# Editing a nanobody against holo-[acyl-carrier-protein] synthase

The target is holo-[acyl-carrier-protein] synthase from Heliobacteriaceae.

Target sequence: MDSMAVGCDIVEISRIREAAQRHPRFLRRVFSPAEIAECESRPNPWQSFAARFAAKEAVIKALPAGCSPALTEMEVLRDPAGKPQLFFTGAAAGLVEKSGWNGWSVSLSHDRDHAIATVIAWRTKREEAMRCDL

Starting nanobody, numbered sequentially along the chain: QVQLQESGGGLVQAGGSLRLSCAASGNKISLYNVGWYRQAPGKEREFVAGIRRSGSTNYADSVKGRFTISRDNAKNTVYLQMNSLKPEDTAVYYCAVGKFTSFDLGELMDYWGQGTQVTVSS

Here is the predicted structure of the unmutated complex.
């Protein structure tokens, strides 16, 4: 049984921008309201949208075959320190819990033309030895 | 580049079956994730079924248990077996290929077929 899984994806930023420009509902179909608000607060939001799309694709690649959570239910949001974090909501939370992965980490990067995301999932050891020095 | 040609559509009575084919030329179908989508008159196009390069499959809730997607790499073709057809399944069916694993986003598919009509009468 593997203790870790990894997913990675790269996407052209222009593909996300052009899809959103041609299809008015595209952003709401892919991103949660919180993600949209966070990305649109940036001077160039398309890098941020593309990186989060790559992260969602990377999550799907790290999950077992046939497990495909809704895109809006895999949220990538920055914590107060500015570090990207993964959150699972709605039905996706149940799917991820059934997968057995209880820890997740994500890293995002981009250059002028592309965004990349890497996701690691792991199982935390559930049993803790009770210390009873009797 | 790849060109996609759907076939196998037609008129069928409710409860009947059809098998759609999506034949690829210009490149190997095995290089792509493949999705079937459908569009009824006056409605938005919706995802039906998809098969990834890995062989894993996804189905819309409305077709689970009735439709089966499969791929034959030797024939460079993807199939959609449609059983227990209902009048609500009436639509033009399109196949599409892309690199992304998310099928909900037809906007991000790379190449589309021209579509084949499926009509289910009561």

Every structure and every change in binding described here is a computed prediction, not a measurement.

## Mutant 1: L108P and D110Q

Seemingly, this mutant's predicted affinity is far lower than that of the starting design, our first template. In the template's CDR3, L108 rests against the target's F26 and F53 and hydrogen-bonds to R15 through its backbone, while D110 forms a salt bridge with the same arginine. The mutant finds no reliable binding position. Proline constrains the backbone and glutamine removes the charge, so either could be responsible.

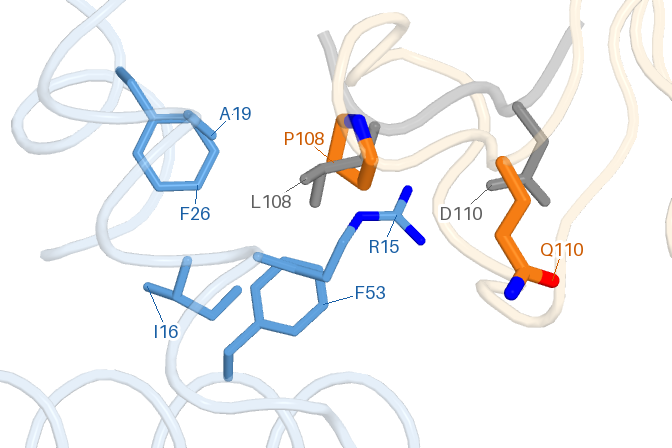
L108P and D110Q near the target's R15, F26 and F53, with old side chains in gray, new ones in orange and target residues in blue. These views use one predicted model apiece and draw its polar contacts as dashes; the discussion ignores those that don't recur across predictions.

## Mutant 2: T101I, D104L and L108M

This CDR3 trio is likely a wash for predicted binding. I101 gives up threonine's side-chain hydrogen bond to the target's E57 but adds contact with I60. M108 keeps the target's F53 and loses F26. All three positions retain their backbone hydrogen bonds, to the target's E57, R29 and R15 respectively, which may explain the tolerance.

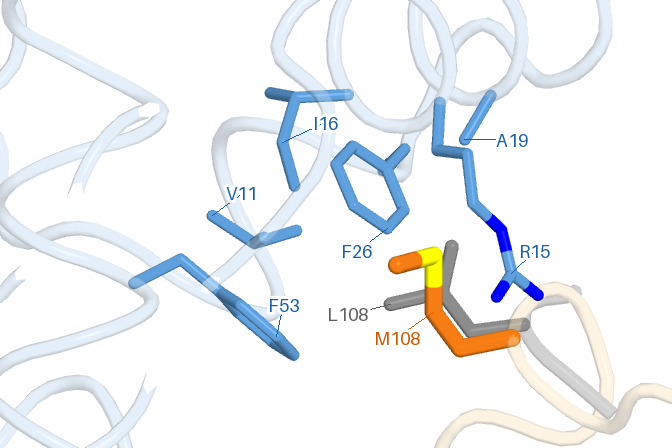
L108M beside the target's R15, F26 and F53.

## Mutant 3: S102I

There is reason to expect that S102I makes binding neither stronger nor weaker. Serine's hydroxyl hydrogen-bonds to the target's E57. Isoleucine cannot do that, but it keeps the backbone bond and extends its contacts from the target's L71 to F53 and I60. Hydrophobic packing appears to compensate for the lost polar bond.

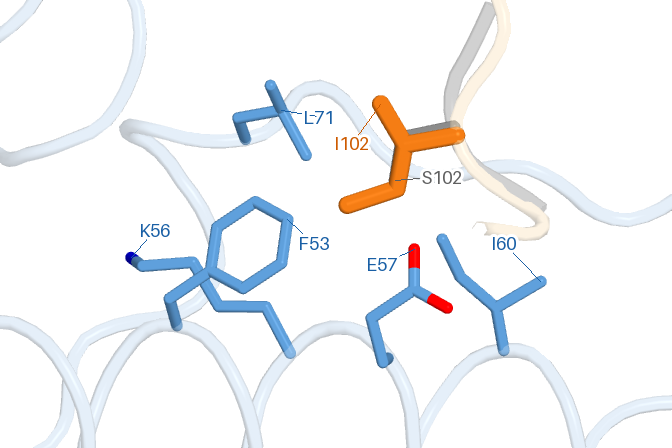
S102I among the target's F53, E57, I60 and L71.

## Mutant 4: L105M and D110S

This variant is predicted to lose much of its affinity. The template's L105 nestles among the target's F26, V30, F53 and L71, a hydrophobic pocket well suited to leucine. The mutant puts a more flexible side chain there, removes the charge that pairs D110 with the target's R15, and yields no trustworthy complex. The two effects cannot be separated.

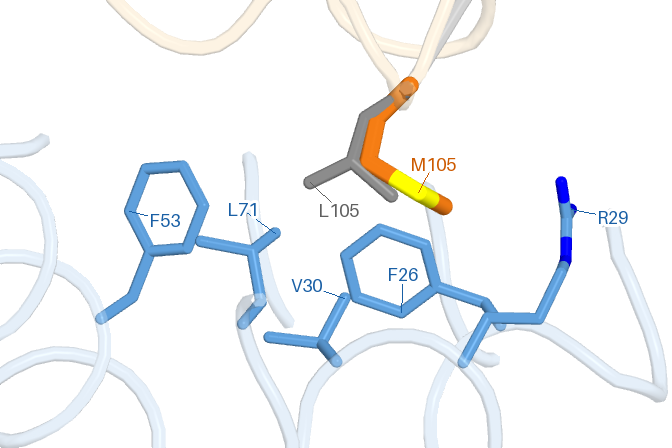
L105M with the target's F26, V30, F53 and L71.

## Mutant 5: N58S

The N58S variant's computed affinity seems the same as the template's. N58, in CDR2, only grazes the target's loop at G66 and S68, and the shorter serine makes no lasting contact. There was probably little to lose.

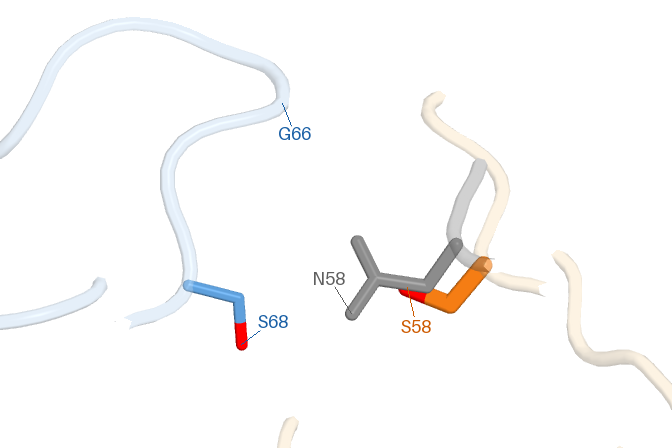
N58S near the target's G66 and S68.

## Mutant 6: N58L and S102T

Together, these edits are likely an improvement in predicted binding. L58 settles against the target's S68, which asparagine only brushed. T102 loses the side-chain hydrogen bond to the target's E57, keeps the backbone bond and the L71 contact, and adds F53. Both edits offer more nonpolar surface, though neither can be credited alone. This mutant becomes the template.

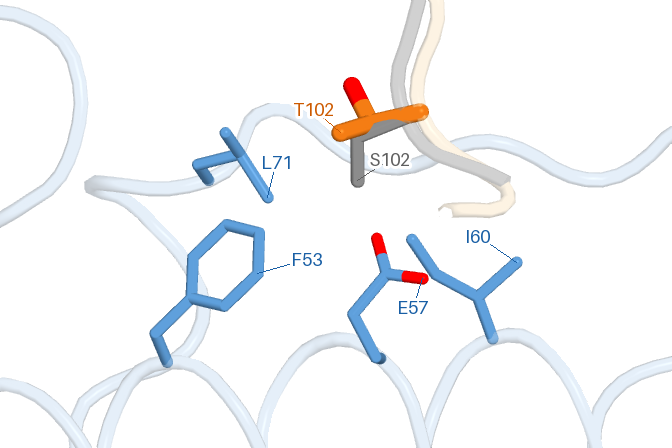
S102T beside the target's F53, E57 and L71.

## Mutant 7: F100Y, T102I and L108Q

We can expect these edits to make binding much weaker. In the template, CDR3's F100 lies against the target's V11, F53 and E57, while L108 covers F26 and F53. The mutant has no dependable placement. Isoleucine was tolerated at 102 earlier, so suspicion falls more on the polar groups that Y100 and Q108 bring to a largely hydrophobic surface.

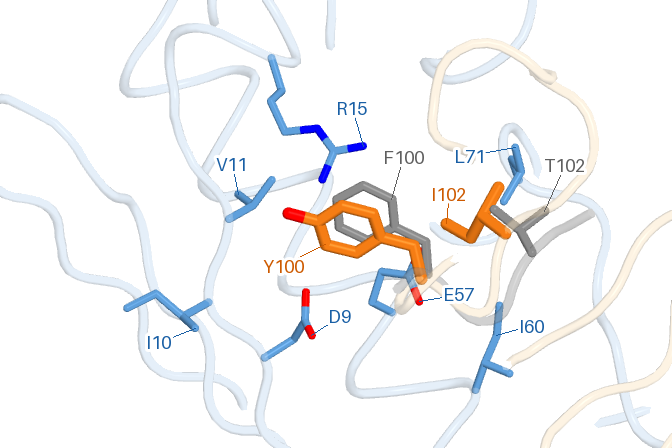
F100Y and T102I with the target's V11, R15, E57 and L71.

## Mutant 8: S56M, T101L and L105W

The prediction is that this variant will suffer a large loss of affinity. In CDR2, M56 firms up a faint contact with the target's G66. L101 trades the side-chain bond to the target's E57, and contact with K61, for I60. W105 leaves the target's F53 and L71 for H23 and R29, and the binder's D104 and E107 both lose their bonds to R29. Tryptophan's bulk is a plausible cause.

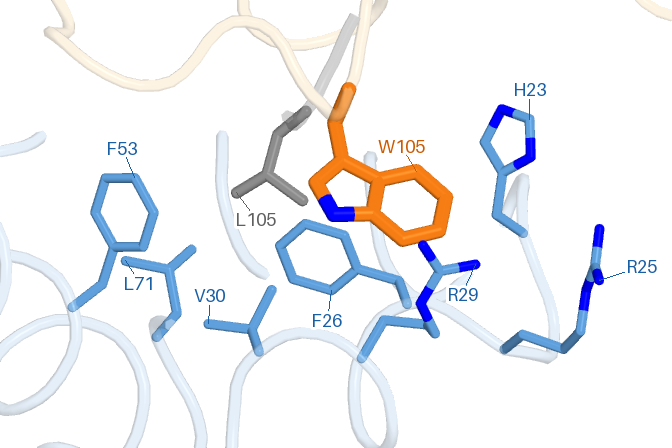
L105W among the target's H23, F26, R29, V30, F53 and L71.

## Mutant 9: L105W

On its own, L105W seemingly gives a lower predicted affinity than the template's. The ring hydrogen-bonds to the target's H23 and touches F26 and R29, but abandons V30, F53 and L71. Again the binder's D104 and E107 let go of R29. Tryptophan appears too big for leucine's pocket, and its new hydrogen bond does not cover the cost.

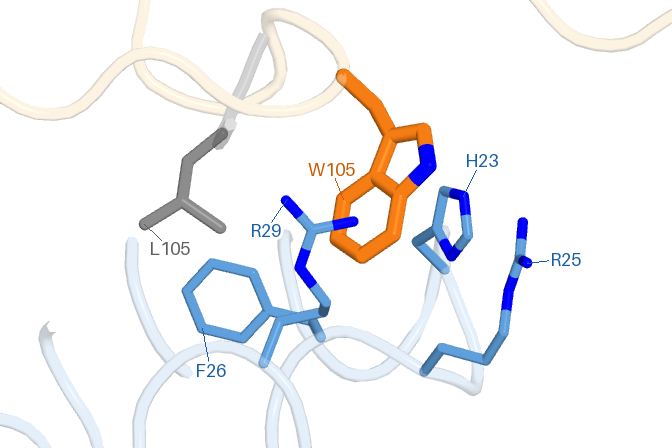
L105W near the target's H23, F26 and R29, with the old binder overlaid on the new pose.

## Mutant 10: E107D

E107D is likely to leave predicted binding about where it was. E107, in CDR3, forms a salt bridge with the target's R29 and touches H23 and F26. The shorter aspartate gives these up for a backbone hydrogen bond to the target's R22, while the binder's L105 picks up contact with R29. In this template the changes seem to cancel, and the edit is not kept.

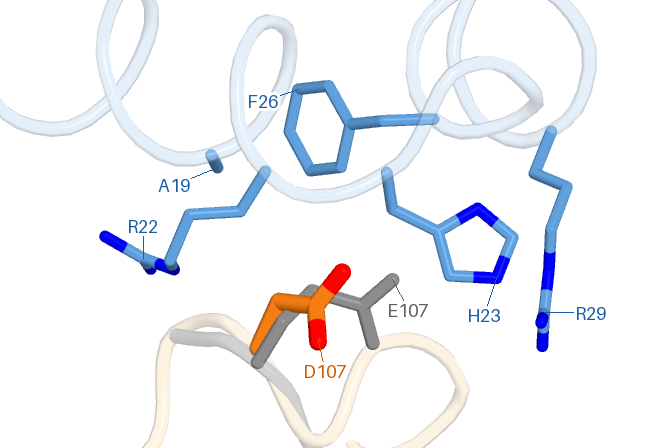
E107D with the target's R22, H23, F26 and R29.

## Mutant 11: D110G

There is reason to expect that D110G makes binding far weaker. Glycine removes the salt bridge to the target's R15, and no convincing complex forms. Both earlier mutants that replaced D110 fared similarly, and this one isolates the position. The template appears to need the aspartate, whether for its charge or for holding CDR3 in shape.

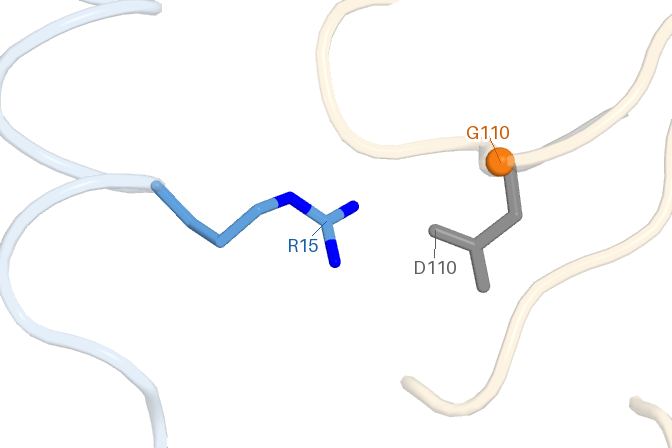
D110G beside the target's R15.

## Mutant 12: R52K and F100Y

This variant is expected to lose affinity. Position 52, in CDR2, only skims the target as either arginine or lysine. Y100 retains the target's F53 and E57 but loses V11, and the binder's T101 slips away from K61. The added hydroxyl may sit poorly in this snug site, although R52K could contribute.

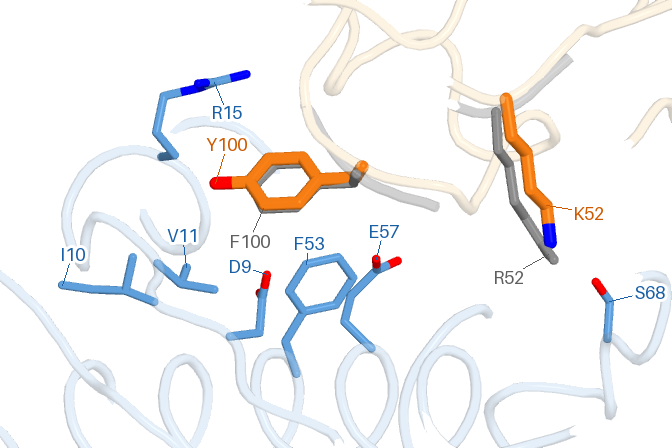
F100Y and R52K with the target's V11, F53, E57 and S68.

## Mutant 13: R52F and F100L

This pair's modelled affinity appears far lower than the template's. F52 replaces a charged side chain near the target's I60 and G66–S68 loop with a rigid ring, while L100 removes the ring that meets V11, F53 and E57. The mutant cannot be placed with confidence, so there are no new contacts to show which edit matters more.

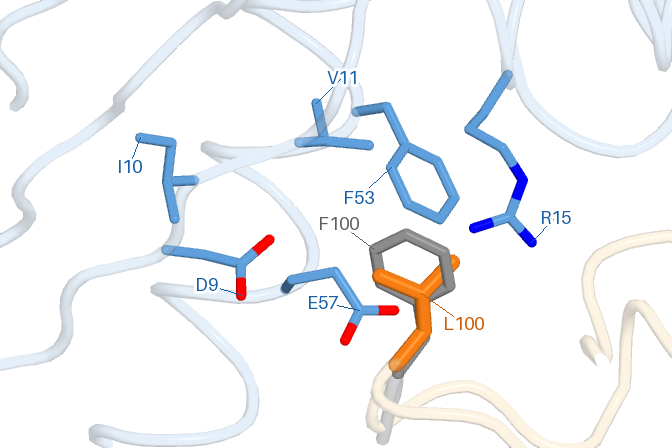
F100L near the target's V11, F53 and E57.

## Mutant 14: F100L, T101L and L105V

These edits are likely a setback for predicted binding. L100 loses the target's V11, and V105 loses V30. L101 swaps the side-chain bond to the target's E57 for contact with I60. Elsewhere, the binder's K99 loses a hydrogen bond to the backbone of the target's I10, while the binder's E44 and L108 gain contact with R25 and R15 respectively. The smaller side chains at 100 and 105 probably underfill their sites.

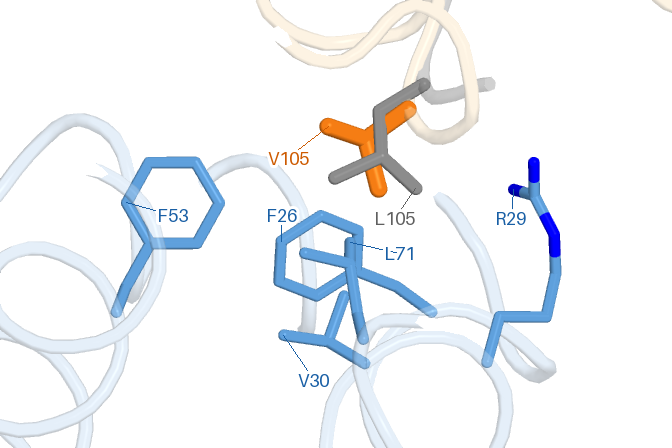
L105V among the target's F26, V30, F53 and L71.

## Mutant 15: L105F and L108I

Binding is expected to be far weaker with these edits. Both leucines normally share the target's F26 and F53, and with them replaced, no credible binding position emerges. Phenylalanine may crowd the pocket at 105, as tryptophan seemed to, but this mutant cannot separate that from the effect of I108.

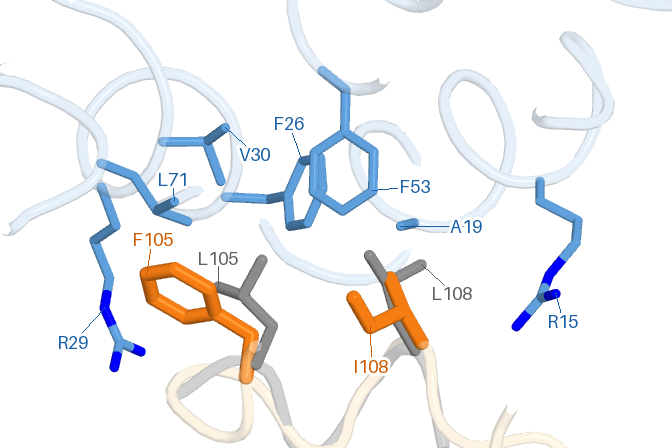
L105F and L108I with the target's F26, V30, F53 and L71.

## Mutant 16: T101E, L108I and M109F

This variant is predicted to gain affinity. E101 loses threonine's side-chain bond to the target's E57 but keeps the backbone bond and lies along E57, I60 and K61. I108 shifts from the target's F53 to A19, retaining F26 and the backbone bond to R15. F109, like the methionine before it, makes no stable contact.

Elsewhere, the binder's L58 gains the target's G66 and L105 gains R29, while L105 and E107 lose F26 and K99 loses I10. These mixed changes do not clearly explain the gain, though I108's presence points to F105 as the previous mutant's problem. All three edits enter the template.

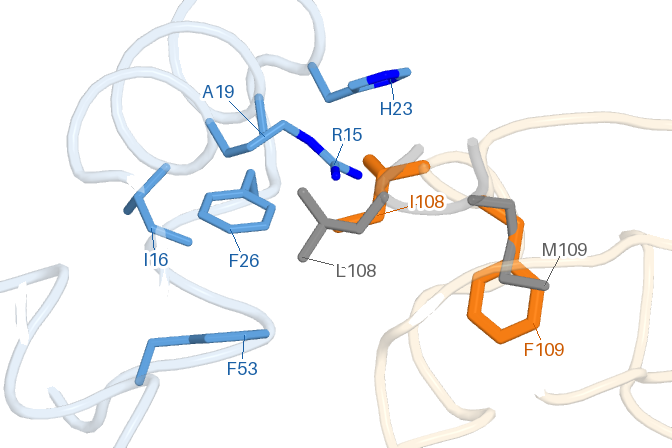
L108I and M109F near the target's R15, A19, F26 and F53.

## Mutant 17: E107D

In the new template, E107D seemingly gives a far higher predicted affinity. D107 keeps the salt bridge to the target's R29, drops H23, and its neighbours rearrange. The binder's F109 now lies against the target's R15, A19 and F26. Meanwhile, the binder's L105 leaves R29, and I108 and D110 lose their bonds to R15.

Holding R29 with a shorter side chain may draw the loop into a shape that lets F109 engage. That would fit the same edit being neutral in mutant 10, which lacked this ring. The D110 salt bridge, seemingly important earlier, is apparently dispensable in this arrangement. E107D is carried forward.

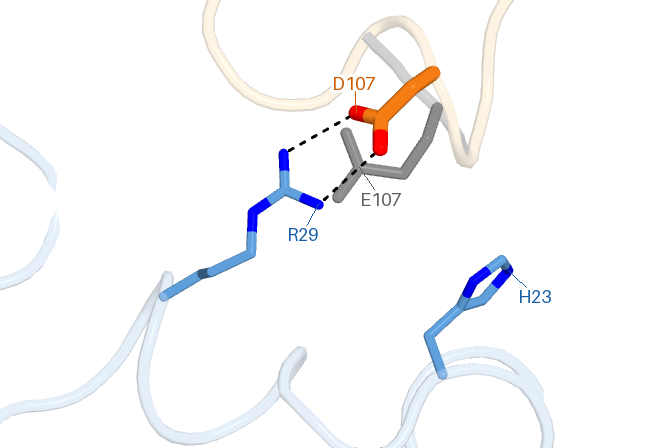
E107D beside the target's H23 and R29.

## Mutant 18: D107G, I108F and F109G

This combination is likely a major setback for predicted binding. G107 cannot bridge to the target's R29, and G109 only faintly meets R15. F108 takes over the target's A19 and F26, and both it and the binder's D110 bond to R15. Even so, the nanobody shifts, and its L58 leaves the target's G66 and S68. Two glycines probably loosen the loop as well as stripping away contacts.

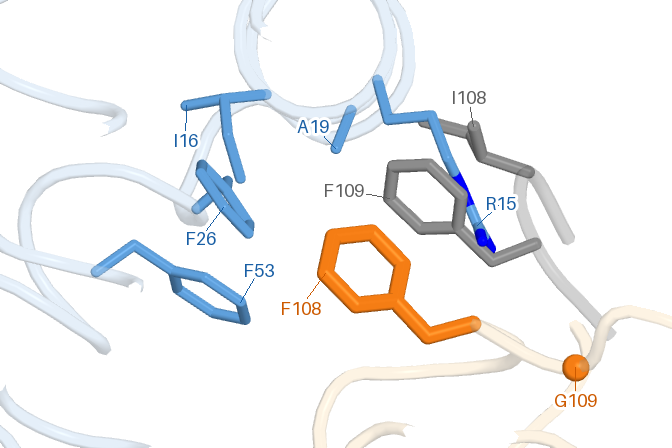
I108F and F109G near the target's R15, A19 and F26, with the old binder overlaid on the new pose.

## What this target wants from a binder

The best design is mutant 17, which carries N58L, T101E, S102T, E107D, L108I and M109F. It has a confidently modelled interface and is predicted to bind far better than the start.

Final sequence: QVQLQESGGGLVQAGGSLRLSCAASGNKISLYNVGWYRQAPGKEREFVAGIRRSGSTLYADSVKGRFTISRDNAKNTVYLQMNSLKPEDTAVYYCAVGKFETFDLGDIFDYWGQGTQVTVSS

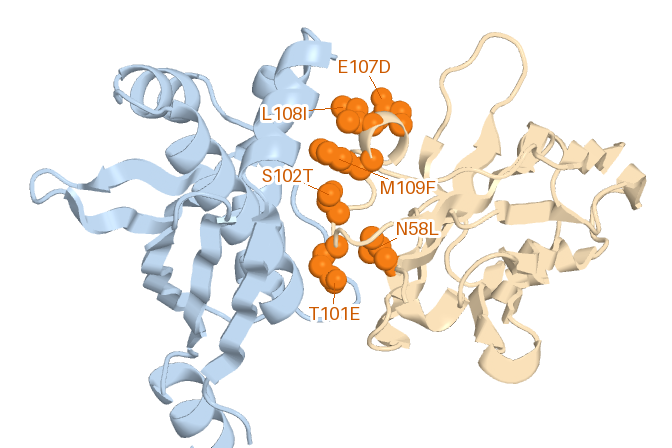
The whole final complex, with the target in pale blue, the binder in pale orange and side chains that differ from the start as orange spheres.

The predictions favor a CDR3 that fits closely over the hydrophobic surface around the target's F26 and F53. They prefer phenylalanine at binder position 100, reaching the target's V11, and leucine at 105, filling the pocket of F26, V30, F53 and L71. Every mutant that changes either position fares worse, though only L105W is tested alone.

Binder positions 101, 102 and 104 hold the target's E57 and R29 through their backbones and tolerate varied side chains, with E101, T102 and D104 in the best design. In CDR2, S56 and L58 add contact with the target's loop from A65 to S68.

Further along CDR3, the favored combination is a short acid at 107 paired with the target's R29, a hydrophobic residue at 108, and an aromatic ring at 109 against the target's R15, A19 and F26. These appear to work together, so an edit that is neutral in one template can be worth retrying in another.

The predictions argue against bulky rings at 105, proline or glutamine at 108, and glycines at 107 and 109, although most of that evidence comes from combined edits. They also favor keeping D110: every mutant without it falls sharply, and its removal is untested in the final loop.